# Side-chain replacements in an antibody Fv against RelE

The binder covers a patch of the bacterial translation repressor RelE made of strands, neighbouring loops and a little of one helix. This surface mixes acidic side chains with aliphatic and aromatic ones. All structures here are computed, and the effect of each replacement is inferred from prediction rather than measured.

Target sequence: MKVVWTPEAEADRFDILEYIADDNPIAAVHMDRLFSDAAAALEHFPMQGRPGTILGTRELIPHENYRLVYELADDRVWVLALMHTARQWPPVPPSQE

Starting antibody Fv: VH: QVQLQESGPGLVKPSETLSLTCTVSGFSVSDYHLHWVRQAPGKGLEWLGVIETTGKTSYNTPFTSRLTISVDTSKNQFSLKLSSVTAADTAVYYCARAEGTTLKHWGQGTLVTVSS VL: EIVLTQSPDFQSVTPKEKVTITCRASQSVIVLLHWYQQKPDQSPKLLIKHGSILNSGIPSRFSGSGSGTDFTLTINSLEAEDAATYYCQQTNQYPWTFGQGTKLEIK

A model of the two together, with the target as the first chain:
Amino acid sequence: MKVVWTPEAEADRFDILEYIADDNPIAAVHMDRLFSDAAAALEHFPMQGRPGTILGTRELIPHENYRLVYELADDRVWVLALMHTARQWPPVPPSQE
Amino acid sequence: QVQLQESGPGLVKPSETLSLTCTVSGFSVSDYHLHWVRQAPGKGLEWLGVIETTGKTSYNTPFTSRLTISVDTSKNQFSLKLSSVTAADTAVYYCARAEGTTLKHWGQGTLVTVSS
Amino acid sequence: EIVLTQSPDFQSVTPKEKVTITCRASQSVIVLLHWYQQKPDQSPKLLIKHGSILNSGIPSRFSGSGSGTDFTLTINSLEAEDAATYYCQQTNQYPWTFGQGTKLEIK
């Protein structure tokens, strides 16, 4: 199953790497490799992520501080978002419990 | 190849139960999240609810006491029952299959009129 | 519940013009906002998913943008067959909700 990064997820990935690289360019390269490897593994094991909190999504934790959100559609793995695990996800306020 | 088709009575009396069946082909009802959406004449789309691949259901707030969505895997069908109907329930009813987080495949819809 | 407000409710447009329809969510939906086209007596048709991804088979004159709360559907050179009602939908949380619709007519 082919893995496709959405434009929003690519922007997320870039923003994270810039943030890390400001202090430690070598750590940024290593983190990008972890993201790349985690996404690539979905090509062969698309169901490995846990069911996401948003219906129709699945989630991986490629690093303890980062969450990768994806969906399976059109015979593809769509990477929808990539974010720090301390950030609220879903972004909707707790009017839902 | 993926197809969904709604069927059921086009006329239902007030206070009775509206019952619809969605017959599908090109996929198994057990493998996808399955939705019902309706549209009152001249109005917008209203999401009614979903049955997940696990059998878990979730319904839109106004319908939680009246709506039942169920699956019959042996017939490759899923269904909607809406109890205690009024004229406000007159609408075109659509069944739909989710693809990830979107409703990509829709039935052609069936009009149900609630009238004495 | 997340309320989606579309603008305009109705627009009369000339072929070849650029048309912009907006959808504003009462709460952030990140990119879990999708656009549907519905012609009279037809079921809705998925145009754009996740704010900006064009669905397979949809003409390239359609595009989407936005994230969070503010989203835009653009038709870059309207054709007569684009006369329809357009709906945004969020799938960020239950209940899933639709905007009230935007009807486009050809002058």

Binder residues are marked VH or VL for the heavy or light chain, and unmarked residues belong to the target. Numbering is sequential along each chain. Each candidate is made from, and compared with, the incumbent, the best design so far.

Candidate 1. Changing VH glutamate 52 to glutamine and VL asparagine 92 to tryptophan is predicted to weaken binding. In the incumbent, VH Glu52 in CDR-H2 rests against the target's loop residue Leu55, while VL Asn92 in CDR-L3 grazes Ile54, Pro90, Pro91 and Val92. One replacement removes a charge and the other adds a large ring. The candidate has no reliable modelled placement, and this pair alone cannot show which is responsible. The starting design stays.

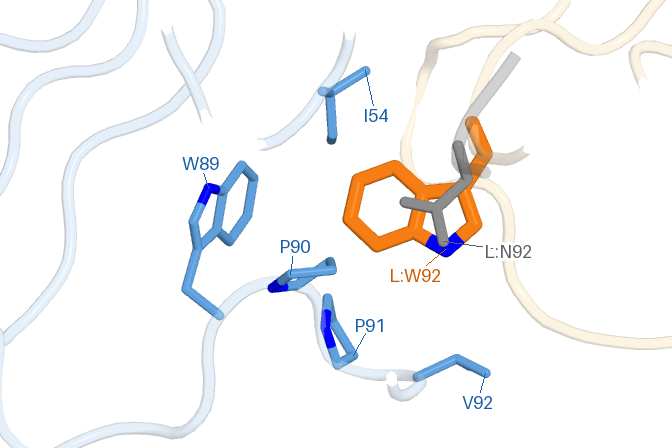
VL asparagine 92 to tryptophan is shown near Ile54, Trp89 and Pro91, with the old side chain gray, the new one orange and target residues blue. The close-ups each come from a single predicted structure, whose polar contacts are dashed; some don't hold up in repeat predictions, and the text doesn't count them.

Candidate 2. In a word, the prediction for VL lysine 49 to leucine is worse. This framework lysine forms a salt bridge with Asp74 and lies against Trp78. Leucine could offer the ring a nonpolar surface but cannot pair with a carboxylate. Losing the charge is the likely cost, though the new contacts are too uncertain to read. The lysine is kept.

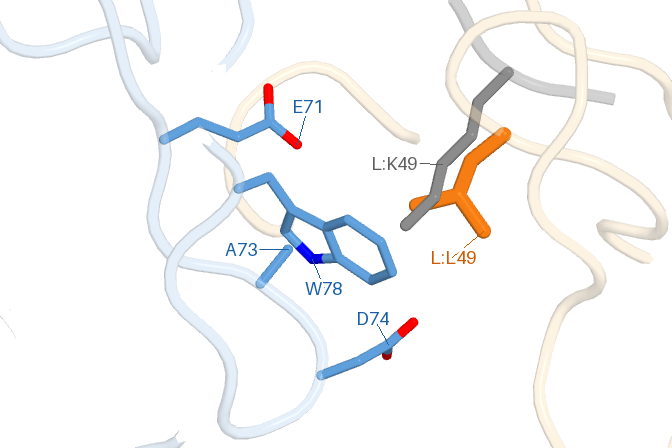
VL lysine 49 to leucine is shown with the target's Glu71, Asp74 and Trp78.

Candidate 3. With VH glycine 100 changed to aspartate and VH lysine 104 to arginine, the binder is expected to hold the target far more loosely. Both sit in CDR-H3, where the glycine skims Leu55, Gly56 and the strand from Glu71 to Ala73, and the lysine pairs with Asp74. No dependable arrangement emerges for the candidate. Arginine preserves the charge, whereas aspartate adds bulk and negative charge near Glu71, making it the likelier but unproven cause. Neither is retained.

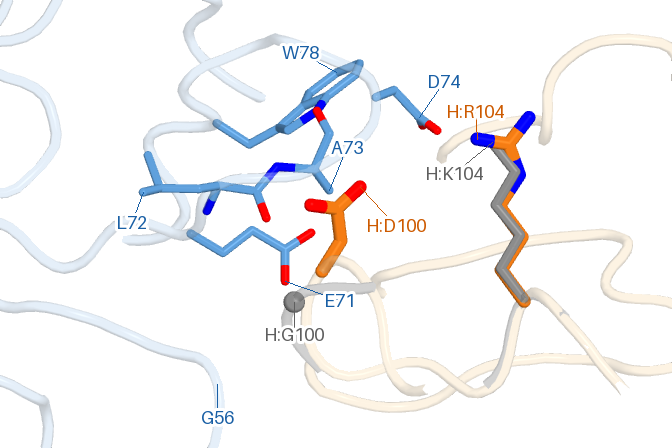
VH glycine 100 to aspartate and VH lysine 104 to arginine are laid onto the incumbent's pose near Glu71, Ala73 and Asp74.

Candidate 4. Within CDR-L1, changing VL glutamine 27 to leucine hardly alters predicted affinity. The glutamine leans on Pro93, whereas leucine finds no lasting partner on the target. That contact therefore seems to contribute little, and the incumbent stands.

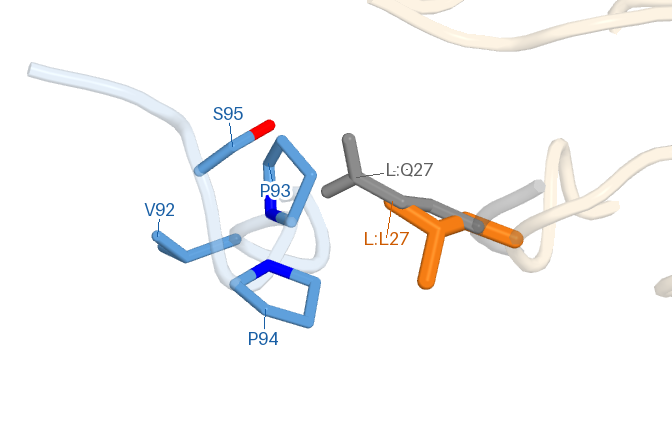
VL glutamine 27 to leucine is shown beside the target's Val92, Pro93 and Pro94.

Candidate 5. On its own, VL asparagine 92 to tryptophan leaves predicted binding about unchanged. The ring settles against Ile54, Trp89 and Pro91, where asparagine made only glancing contact, but VL Ile30 loses its hold on Pro91. Gain and loss may cancel, and the replacement is not kept. This suggests that candidate 1 suffered from VH Gln52, alone or in combination.

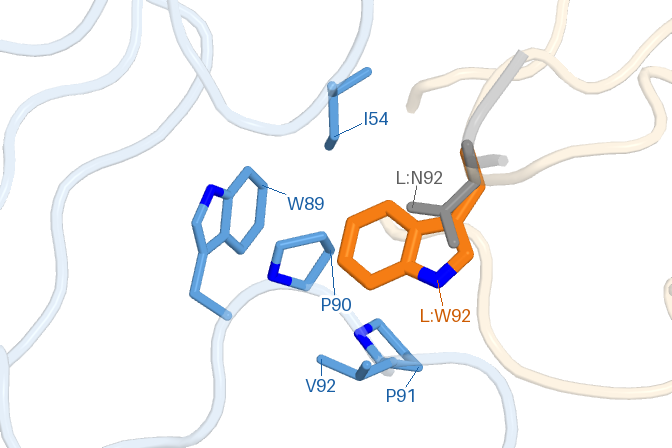
VL asparagine 92 to tryptophan is shown among the target's Ile54, Trp89 and Pro91.

Candidate 6. The computed verdict on VL histidine 50 to arginine is worse. In CDR-L2, this histidine hydrogen-bonds to Glu71 and fits against both Glu71 and Leu80. Arginine might seem a natural partner for glutamate, but its long chain may not reproduce the fit of a compact ring. Without a trustworthy structure for the candidate, that remains an inference. The histidine stays.

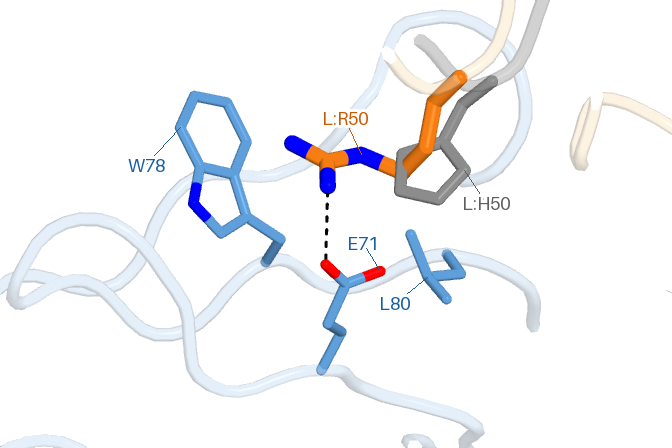
VL histidine 50 to arginine is shown with the target's Glu71, Trp78 and Leu80.

Candidate 7. After changing VH glycine 100 to aspartate and VL tryptophan 96 to glutamate, the binder is predicted to bind far more loosely. VL Trp96 in CDR-L3 helps cover Leu55, so the candidate puts one carboxylate by a hydrophobic side chain and another near acidic Glu71. Either could be costly, and the uncertain model cannot separate them. Both are dropped.

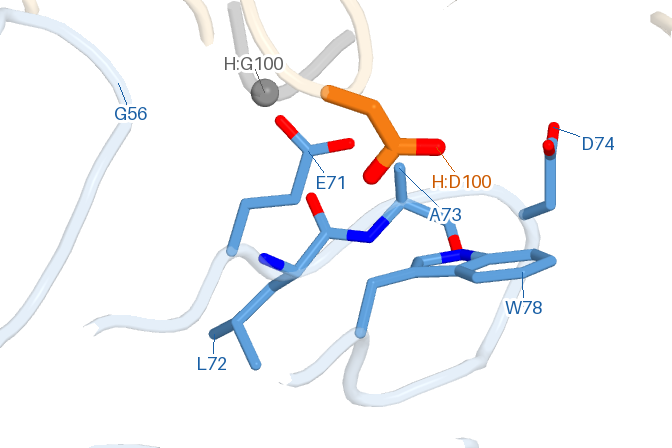
VH glycine 100 to aspartate is laid onto the incumbent's pose near Gly56, Glu71 and Leu72.

Candidate 8. Within CDR-L3, changing VL tyrosine 94 to phenylalanine greatly increases predicted affinity. Both rings press against Leu55, so the contacts do not explain the gain. The only chemical difference is a hydroxyl, which may be costly to bury beside a leucine. This candidate becomes the incumbent.

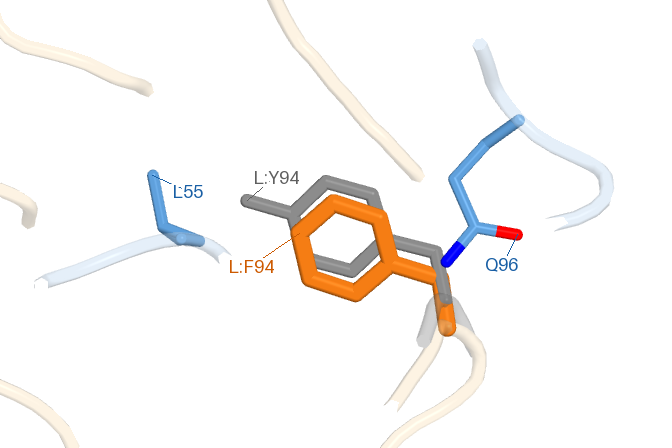
VL tyrosine 94 to phenylalanine is shown with the target's Leu55 and Gln96.

Candidate 9. Changing VL serine 52 to asparagine leaves modelled binding much as it was. Either side chain at this CDR-L2 position only brushes Pro7. Exchanging small polar residues at the rim appears to matter little, and the serine remains.

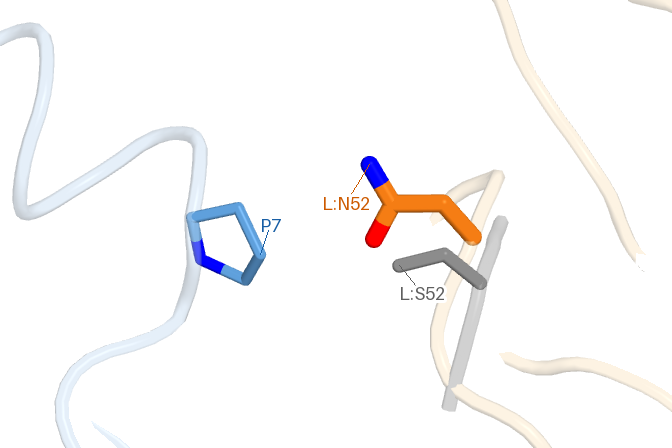
VL serine 52 to asparagine is shown beside the target's Pro7.

Candidate 10. Taken together, VH glutamate 52 to phenylalanine and VL phenylalanine 94 to leucine are predicted to be far worse. Both positions touch Leu55 before and after, so the contacts offer no clear reason. A ring at VH 52 may crowd the site, or leucine at VL 94 may cover it less well. Neither replacement is tested alone, and neither is carried forward.

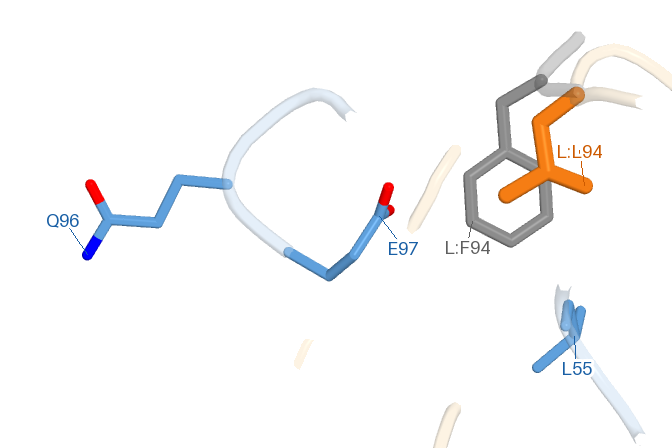
VL phenylalanine 94 to leucine is shown with the target's Leu55, Gln96 and Glu97.

Candidate 11. Once VH alanine 98 is changed to glutamine, the binder is expected to bind more tightly. This CDR-H3 alanine makes no consistent contact with the target. The longer glutamine reaches Leu55, lying against it and hydrogen-bonding to its backbone. The gain plausibly comes from this reach, since even a hydrophobic residue has polar backbone atoms for an amide to meet. VH Gln98 joins VL Phe94 in the incumbent.

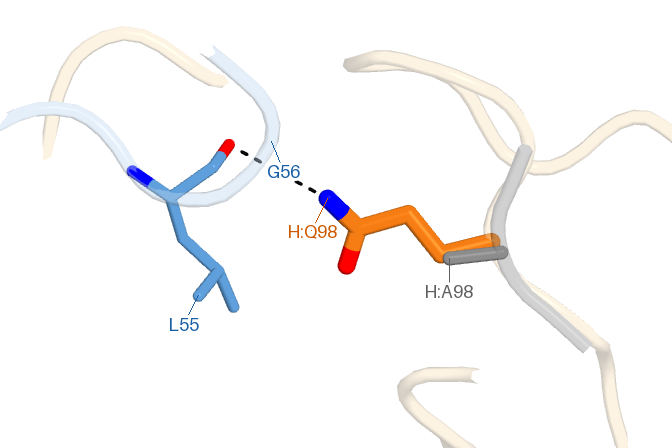
VH alanine 98 to glutamine is shown with the target's Leu55 and Gly56.

Candidate 12. Within CDR-H3, changing VH glycine 100 to leucine sharply decreases predicted affinity. Glycine lies close to Gly56 and the Glu71 to Ala73 strand, and with leucine the binder has no well-defined placement. This single replacement suggests that the loop needs glycine's small size or its backbone freedom. The incumbent is unchanged.

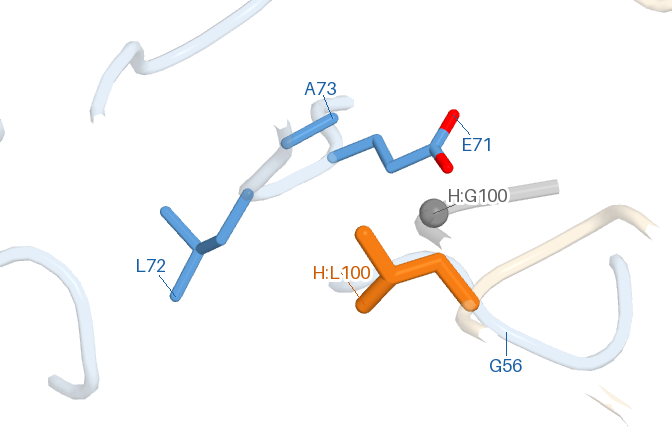
VH glycine 100 to leucine is shown with the target's Gly56, Glu71, Leu72 and Ala73.

Candidate 13. Changing VL isoleucine 30 to leucine leaves computed binding about the same. This CDR-L1 position keeps its contact with Trp89 but gives up Pro91. Elsewhere, VL His50 gains contact with Trp78 and VH Glu99 loses it with Ala73. These small shifts seem to balance, and the isoleucine is retained.

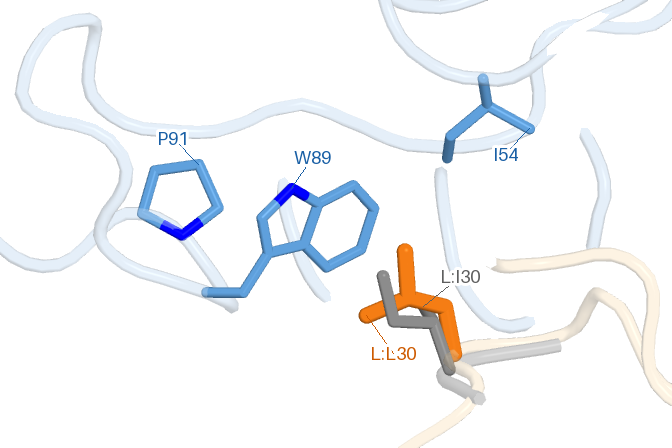
VL isoleucine 30 to leucine is shown with the target's Ile54, Trp89 and Pro91.

Candidate 14. In brief, the prediction for VH glycine 100 to valine is far worse. Valine does rest against Glu71, but the binder shifts on the target. VH Thr101 loses its backbone hydrogen bond to Glu71, and VH Glu99 moves away from Ala73 and Asp74. Even a modest branched side chain apparently unseats the loop, consistent with the aspartate and leucine candidates. The glycine stays.

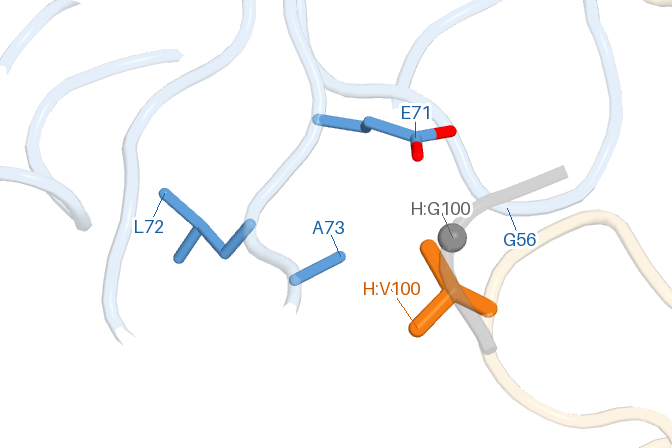
VH glycine 100 to valine is shown with the target's Gly56, Glu71, Leu72 and Ala73.

Candidate 15. With VH glutamate 99 changed to histidine, the binder is predicted to bind more loosely. The CDR-H3 glutamate sits against Ala73, close to the like charge of Asp74. Histidine keeps the Ala73 contact and hydrogen-bonds to Asp74, which looks favorable, so the contacts do not account for the result. The glutamate is kept.

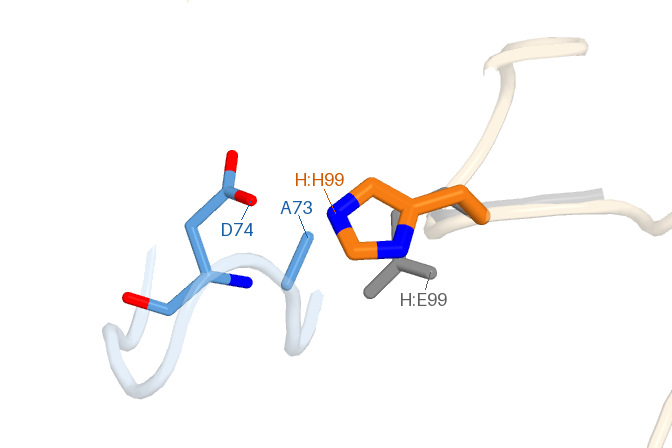
VH glutamate 99 to histidine is shown with the target's Ala73 and Asp74.

Candidate 16. Within CDR-L1, changing VL valine 31 to phenylalanine and VL leucine 32 to phenylalanine increases predicted affinity. VL Phe31 keeps valine's contact with the helix residue Glu8 and extends to Leu80 and Ala81. VL Phe32 keeps leucine's contact with Ile54 and adds Thr57, Leu80 and Trp89. Elsewhere, VH Gly100 gains a hydrogen bond between its backbone and that of Leu72, and VL Ile53 regains contact with Thr6. The rings probably fill space over a largely nonpolar patch, though neither can be credited separately. Both are adopted.

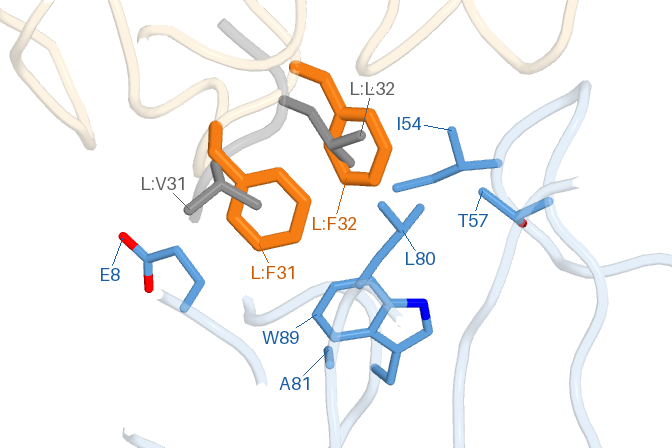
VL valine 31 to phenylalanine and VL leucine 32 to phenylalanine are shown with the target's Glu8, Ile54, Thr57, Leu80, Ala81 and Trp89.

Candidate 16 is the best design overall, carrying VH Gln98 and VL Phe31, VL Phe32 and VL Phe94. It is predicted to bind far better than the starting design, and its interface is modelled with confidence.

Final sequence: VH: QVQLQESGPGLVKPSETLSLTCTVSGFSVSDYHLHWVRQAPGKGLEWLGVIETTGKTSYNTPFTSRLTISVDTSKNQFSLKLSSVTAADTAVYYCARQEGTTLKHWGQGTLVTVSS VL: EIVLTQSPDFQSVTPKEKVTITCRASQSVIFFLHWYQQKPDQSPKLLIKHGSILNSGIPSRFSGSGSGTDFTLTINSLEAEDAATYYCQQTNQFPWTFGQGTKLEIK

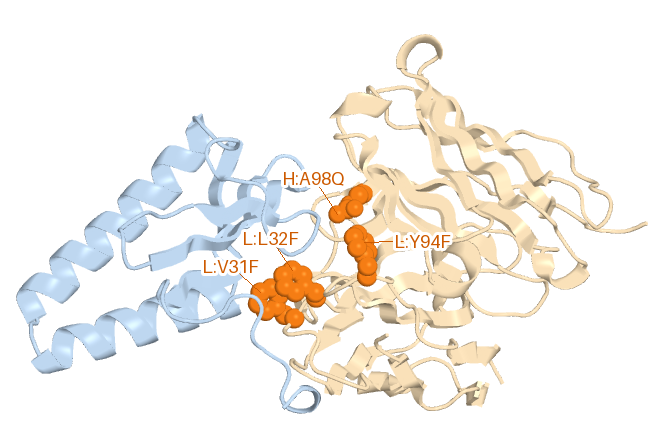
The whole final complex is shown with the target pale blue, the binder pale orange and the side chains that differ from the start as orange spheres.

The predictions favor a binder that encloses the target's Leu55, using VH His33, VH Val50, VH Glu52 and VL Phe94, with VH Gln98 reaching its backbone. Phenylalanine is strongly preferred to tyrosine at VL 94. They also favor aromatic rings at VL 31 and VL 32, taken as a pair, over the patch around Ile54, Leu80 and Trp89.

Along the acidic stretch from Glu71 to Asp74, the favored design places salt-bridging lysines at VL 49 and VH 104 and hydrogen-bonding side chains at VL His50 and VH Thr101. Glycine at VH 100 appears to let the two backbones meet. VL positions 27, 30, 52 and 92 tolerate the replacements tried, without predicted benefit.

The predictions argue against a side chain at VH 100, leucine at VL 49, arginine at VL 50 and histidine at VH 99. They also counsel caution in replacing VH Glu52 or VL Trp96, although that evidence comes only from paired replacements.